Designing a minibinder against the KilA-N domain of mimivirus L33

The target is the KilA-N domain of L33, a putative KilA-N domain-containing protein from Acanthamoeba polyphaga mimivirus. Its site is built mainly from helices and strands, and it mixes aliphatic and aromatic side chains with several charged ones.

Target sequence: RYTKCQYCDIYIIIDNENGYINITSLCSIISKKIGKEKTFKQWKKNKTSKEQVEEMAKLEKISEKKLFIDICSGPKKMQGKYIHPGLVTLVVHWISPEFAAKVSLWIEEW

Starting binder, 64 residues: MSEFERHVRRQIRDFSPRDQRRALRLFRRLARAARGLSPRDQALLSAYSMGLLAYMVMRARRAA

This is the structural model for those sequences.
């Protein structure tokens, strides 16, 4: 039971039962768009990312492992690692620090 | 109305009228910002926007 939403030639797969986002698929699509390999596994290894996961788990009052769900069955296109949506923006900031800086400027204007 | 705005409206239909207005304002501002970006940055903004929306919906469902 998944939703695909397309925006700017990027589609995103969302698990409707929990709201988690298929980050495996998302990173693959973005990597192709930017011409660089950026994977969720790479993001998860960073010290800053580990701290962010710890803080998100505290805010959500769940264990860190529950922020991630591996889907290994059902339609192949829907399989992958799903993450808590609060982490998605952090992954995007990591993919492009230049983009992250632009977001900071937009927030000041908004 | 864009396909993304239709998606936003579907996702937030259970929000209060005030929260629907606030959410729509945010995503319309993001959509305006997207128009001035390179295709690469538009892709990043799309992912960013979808993450924001999904988390907003999750929090709203918990509060209900």

The binder has three helices. Helix 3 lies along the site, helix 1 meets target C5 and Y7, and helix 2 meets target W106 and W110. All structures and binding outcomes here are computed predictions, not measurements. Each step mutates the baseline, meaning the best binder so far, and is compared with it.

1. The mutation is M to A at position 58, in helix 3, where methionine rests against target G19, Y20, H84 and P85. The predicted effect is negative, and methionine stays. Alanine only grazes target P85, so this patch probably needs a longer side chain to reach it.

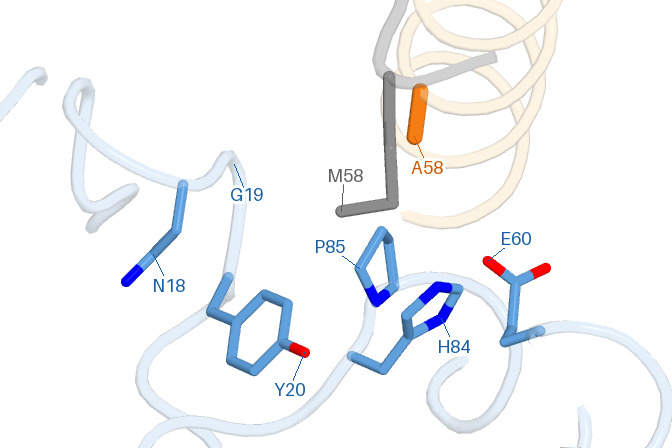
M to A at position 58, with the old side chain in gray, the new one in orange, and target residues including Y20, H84 and P85 in blue. Throughout, dashed lines are the polar contacts of just the one model drawn; some don't hold up in repeat predictions, and the text doesn't count them.

2. Helix 2 takes R to L at position 29 and L to S at position 30, where both original residues touch target W110. Predicted affinity is about the same, and the baseline is kept. The new leucine contacts target E109 and W110, while serine leaves W110 and just brushes target Y7. Helix 1 also gains contacts, so either these positions are tolerant or gains offset losses.

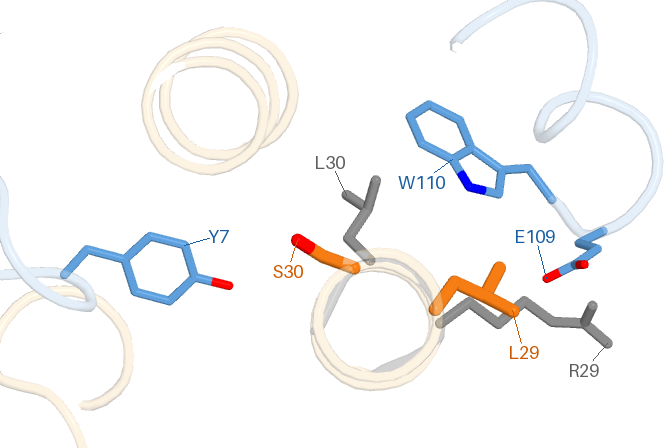
R to L at position 29 and L to S at position 30, with target Y7, E109 and W110.

3. This step pairs L to F at position 45 with Y to Q at position 48, both in helix 3. The leucine touches target F99 and W106, and the tyrosine sits among target T89, V92, H93, F99 and V103. The pair ranks worse and is dropped. Phenylalanine keeps leucine's partners, while glutamine hydrogen-bonds to target H93 but loses V92 and V103. A polar amide may replace the ring's hydrophobic surface poorly, although either mutation could contribute.

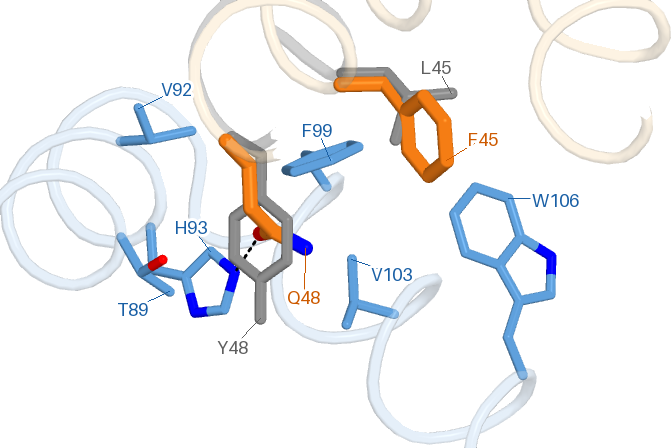
Y to Q at position 48 and L to F at position 45, with target V92, H93, F99 and W106.

4. The mutations are H to N at position 7, in helix 1, and S to T at position 46, in helix 3. The histidine touches target C5, and the serine contacts target Y7 and I10, hydrogen-bonding to the Y7 backbone. The combination is computed to be unfavorable, so neither is kept. Asparagine trades target C5 for a hydrogen bond to Y7, and threonine keeps serine's neighbors without the backbone bond. Threonine's extra bulk or the lost C5 contact may be responsible.

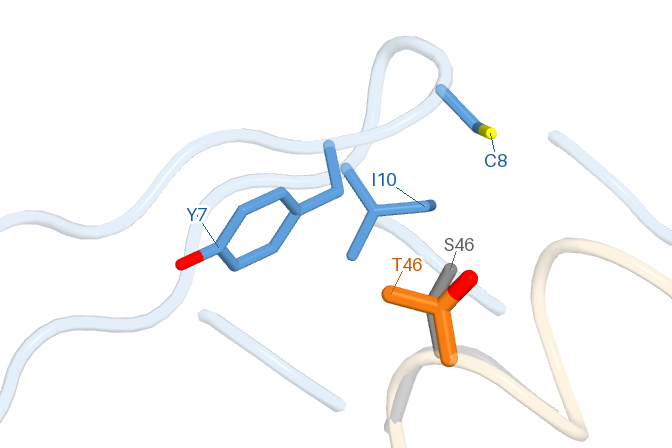
S to T at position 46, with target Y7, C8 and I10.

5. Now L to F at position 45 is tried alone, replacing the leucine that lies against target F99 and W106. It is predicted to impair binding, and leucine remains. The ring keeps both partners and adds target Y7, but binder Q42 and A43 lose target C8 and I10, respectively. The larger, stiffer side chain may shift how helix 3 sits.

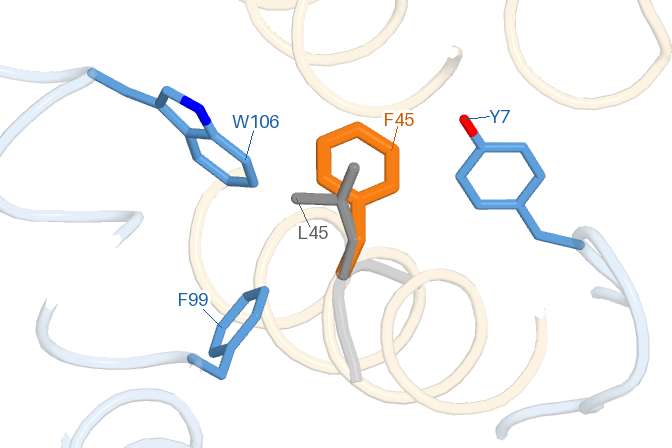
L to F at position 45, with target Y7, F99 and W106.

6. The mutation is A to I at position 33, in helix 2, where alanine touches target W106. Predicted affinity is higher, and this design becomes the baseline. Isoleucine meets the same tryptophan and probably covers more of its broad hydrophobic ring. Binder R29 also gains a hydrogen bond to the backbone of target E109, and binder L44 reaches target S96.

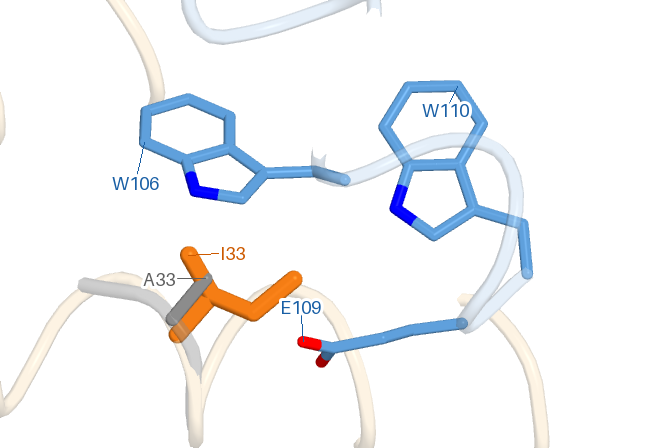
A to I at position 33, with target W106, E109 and W110.

7. Helix 3 takes M to V at position 50 and M to L at position 58. The first methionine touches target C5 and I12, and the second touches target Y20, H84 and P85. The predicted effect is roughly neutral, so the baseline stands. Valine retains target I12, and leucine retains target H84 and P85. Unlike alanine in step 1, leucine may be large enough to serve at position 58.

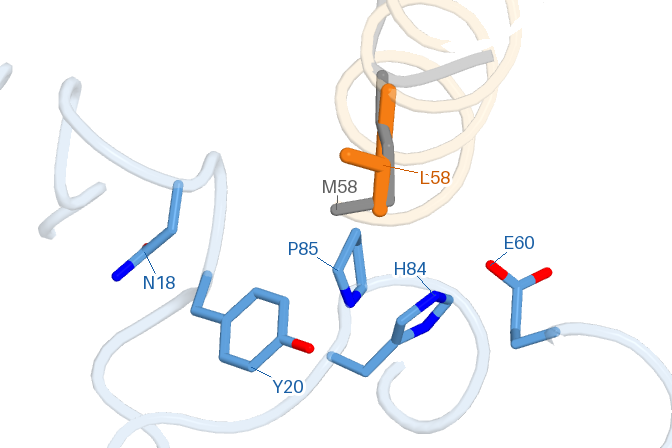
M to L at position 58, with target Y20, H84 and P85.

8. This step combines E to D at position 5, A to T at position 23, S to A at position 46 and M to V at position 50. The first two, in helices 1 and 2, have no lasting target contact. The serine hydrogen-bonds to the backbone of target Y7 and touches I10, and the methionine meets target C5 and I12. The design ranks better, and all four mutations are carried forward. Positions 5 and 23 stay off the interface, alanine fits against target Y7, C8 and I10, and valine against target I12 and I14. Compact nonpolar side chains may suit this largely hydrophobic surface, though no single mutation can be credited. The serine's hydrogen bond appears dispensable.

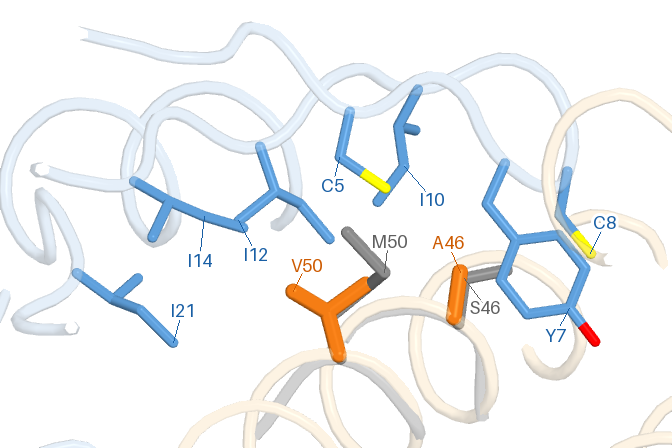
S to A at position 46 and M to V at position 50, with target Y7, C8, I10, I12 and I14.

9. The mutations are H to F at position 7, L to Y at position 30, S to W at position 49 and G to M at position 51, spanning all three helices. The first three old residues touch target C5, W110 and Y7, respectively, and the glycine skims target I21, P85 and V88. The predicted effect is strongly negative, and the set is discarded. The binder can no longer be placed reliably, so there are no new contacts to interpret. Every replacement is larger, which makes crowding plausible but unproven.

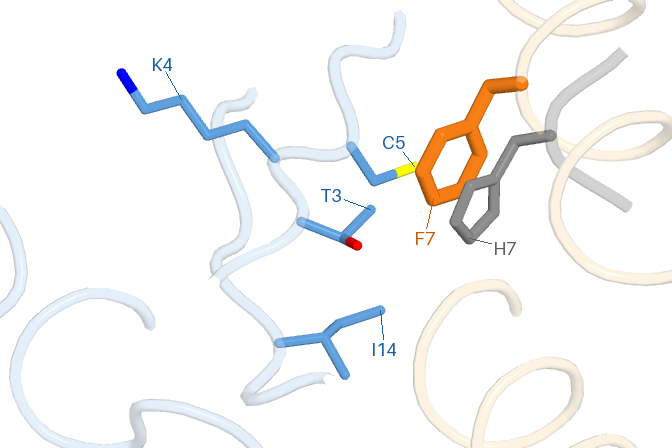
H to F at position 7, with target T3, K4, C5 and I14.

10. This step makes D to Q at position 19, in helix 2, and R to S at position 40, early in helix 3. The aspartate has no stable target partner, while the arginine touches target I34 and forms a salt bridge with E98. The pair is computed to be slightly favorable, and both join the baseline. Glutamine stays off the interface, serine hydrogen-bonds to the backbone of target K33, and binder D41 gains contact with target F99. A short polar residue may let this end of the helix settle closer, though position 19 could also contribute.

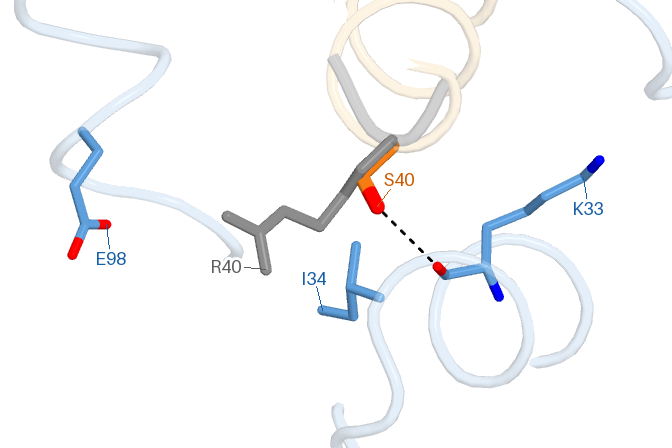
R to S at position 40, with target K33, I34 and E98.

11. The mutation is A to I at position 47, in helix 3, where alanine faces target L26. Predicted affinity is lower, so alanine is retained. Isoleucine adds target I30 and V92, but binder A46 loses target C8 and I10. The added bulk probably props the helix away from the neighboring surface.

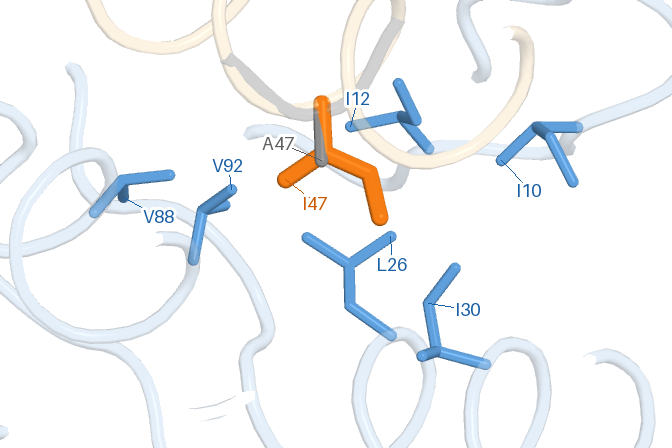
A to I at position 47, with target I10, L26, I30 and V92.

12. Farther along helix 3 comes Y to M at position 55. The tyrosine hydrogen-bonds to target E60 and lies against E60, H84, P85 and G86. This variant ranks worse and is set aside. Methionine keeps target H84, P85 and G86 but loses E60, which forms a new salt bridge with binder R59. The likely cost is the loss of tyrosine's flat ring and its hydroxyl.

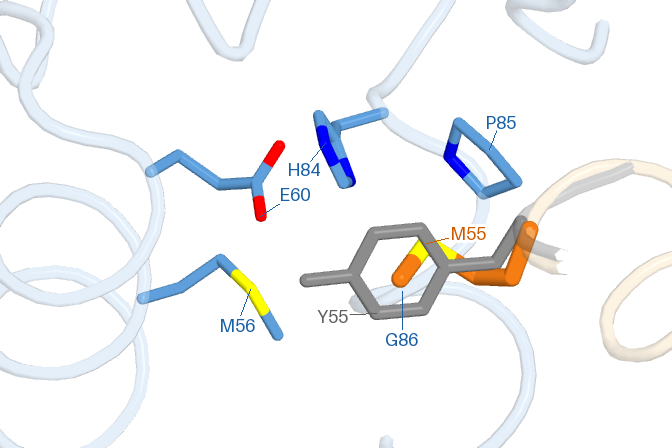
Y to M at position 55, with target E60, H84, P85 and G86.

13. The same tyrosine, spanning target E60 and the H84 to G86 stretch, is changed by Y to R at position 55. This is predicted to impair binding greatly, and tyrosine stays. Arginine forms a salt bridge with target E60 and touches H84, but gives up P85 and G86. Together with step 12, this suggests that the position needs both packing and a polar link, which tyrosine supplies at once.

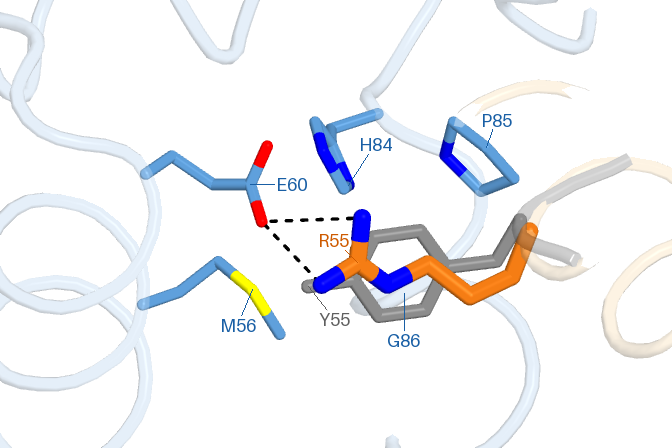
Y to R at position 55, with target E60, H84, P85 and G86.

14. Helix 3 takes A to Y at position 43, L to W at position 45, A to W at position 46 and Y to I at position 48. On the target, the first alanine touches I10 and K33, the leucine F99 and W106, the second alanine Y7, C8 and I10, and the tyrosine the patch around V92, F99 and V103. Predicted affinity is far lower, and none is kept. The new aromatic residues all reach additional target residues, while isoleucine loses target V103. Elsewhere, binder F4 loses target Y7 and binder L26 loses target W110. The large rings may displace the flanking helices, although the individual effects cannot be separated.

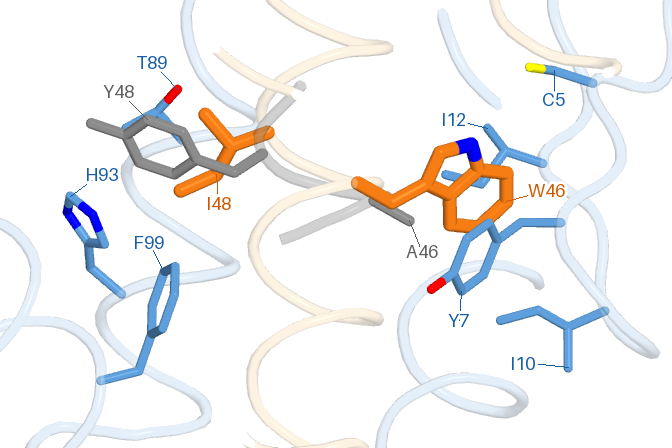
Y to I at position 48 and A to W at position 46, with target Y7, I10, H93 and F99.

15. The mutations are F to V at position 4, in helix 1, and A to V at position 47, Y to I at position 48 and V to I at position 50, in helix 3. On the target, the phenylalanine touches C5 and Y7, the alanine L26, the tyrosine T89, V92, H93, F99 and V103, and the valine I12 and I14. The set is computed to be highly unfavorable, leaving the baseline unchanged. Binder V4 loses target C5, binder V47 adds target I30 and V92, binder I48 loses target H93 and V103, and binder I50 trades target I14 for C5 and Y7. Crowding at 47 and loss of the ring at 48 would fit earlier steps, but neither is isolated here.

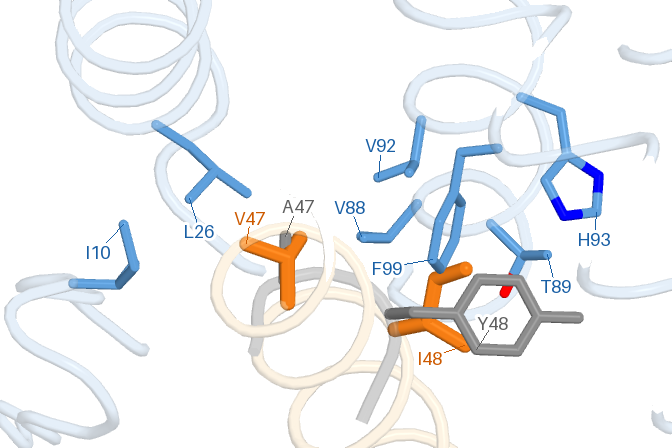
Y to I at position 48 and A to V at position 47, with target L26, T89, V92 and F99.

The best design is the one from step 10, which ranks far better than the start and has a confidently predicted interface. It carries the mutations of steps 6, 8 and 10, giving binder D5, Q19, T23, I33, S40, A46 and V50.

Final binder: MSEFDRHVRRQIRDFSPRQQRRTLRLFRRLARIARGLSPSDQALLAAYSVGLLAYMVMRARRAA

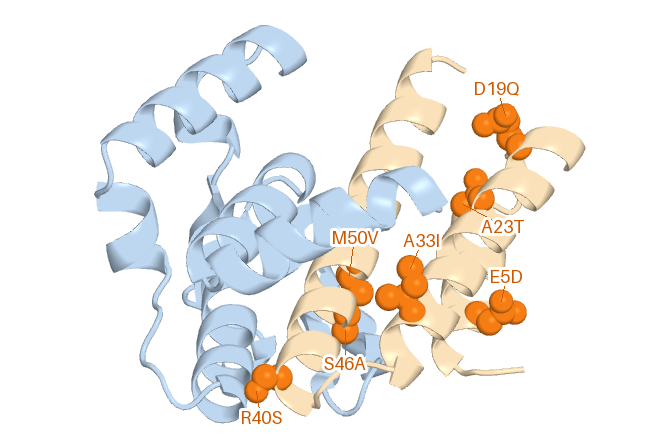
The whole final complex, with the target in pale blue, the binder in pale orange, and side chains that differ from the start as orange spheres.

The predictions favor an interface carried by helix 3, with side-chain size matched to each patch. Binder L44 and L45 cover hydrophobic surface around target F99, and binder Y48 reaches from target T89 to V103. Every design lacking that tyrosine ranks worse, though it is never replaced alone. Position 55 favors tyrosine, which both packs against target P85 and hydrogen-bonds to target E60, and position 58 favors methionine or perhaps leucine. Binder D41 and R62 add salt bridges to target K102 and E60, respectively.

Compact residues are favored elsewhere on that helix: alanine at 47 and, judging from combined mutations, alanine at 46, valine at 50 and, tentatively, serine at 40. The clearest place for more hydrophobic bulk is position 33 in helix 2, where isoleucine meets target W106. The predictions argue against enlarging positions 45 to 47, adding several bulky residues at once, trimming 58 to alanine, or exchanging either tyrosine's packing for a polar contact alone.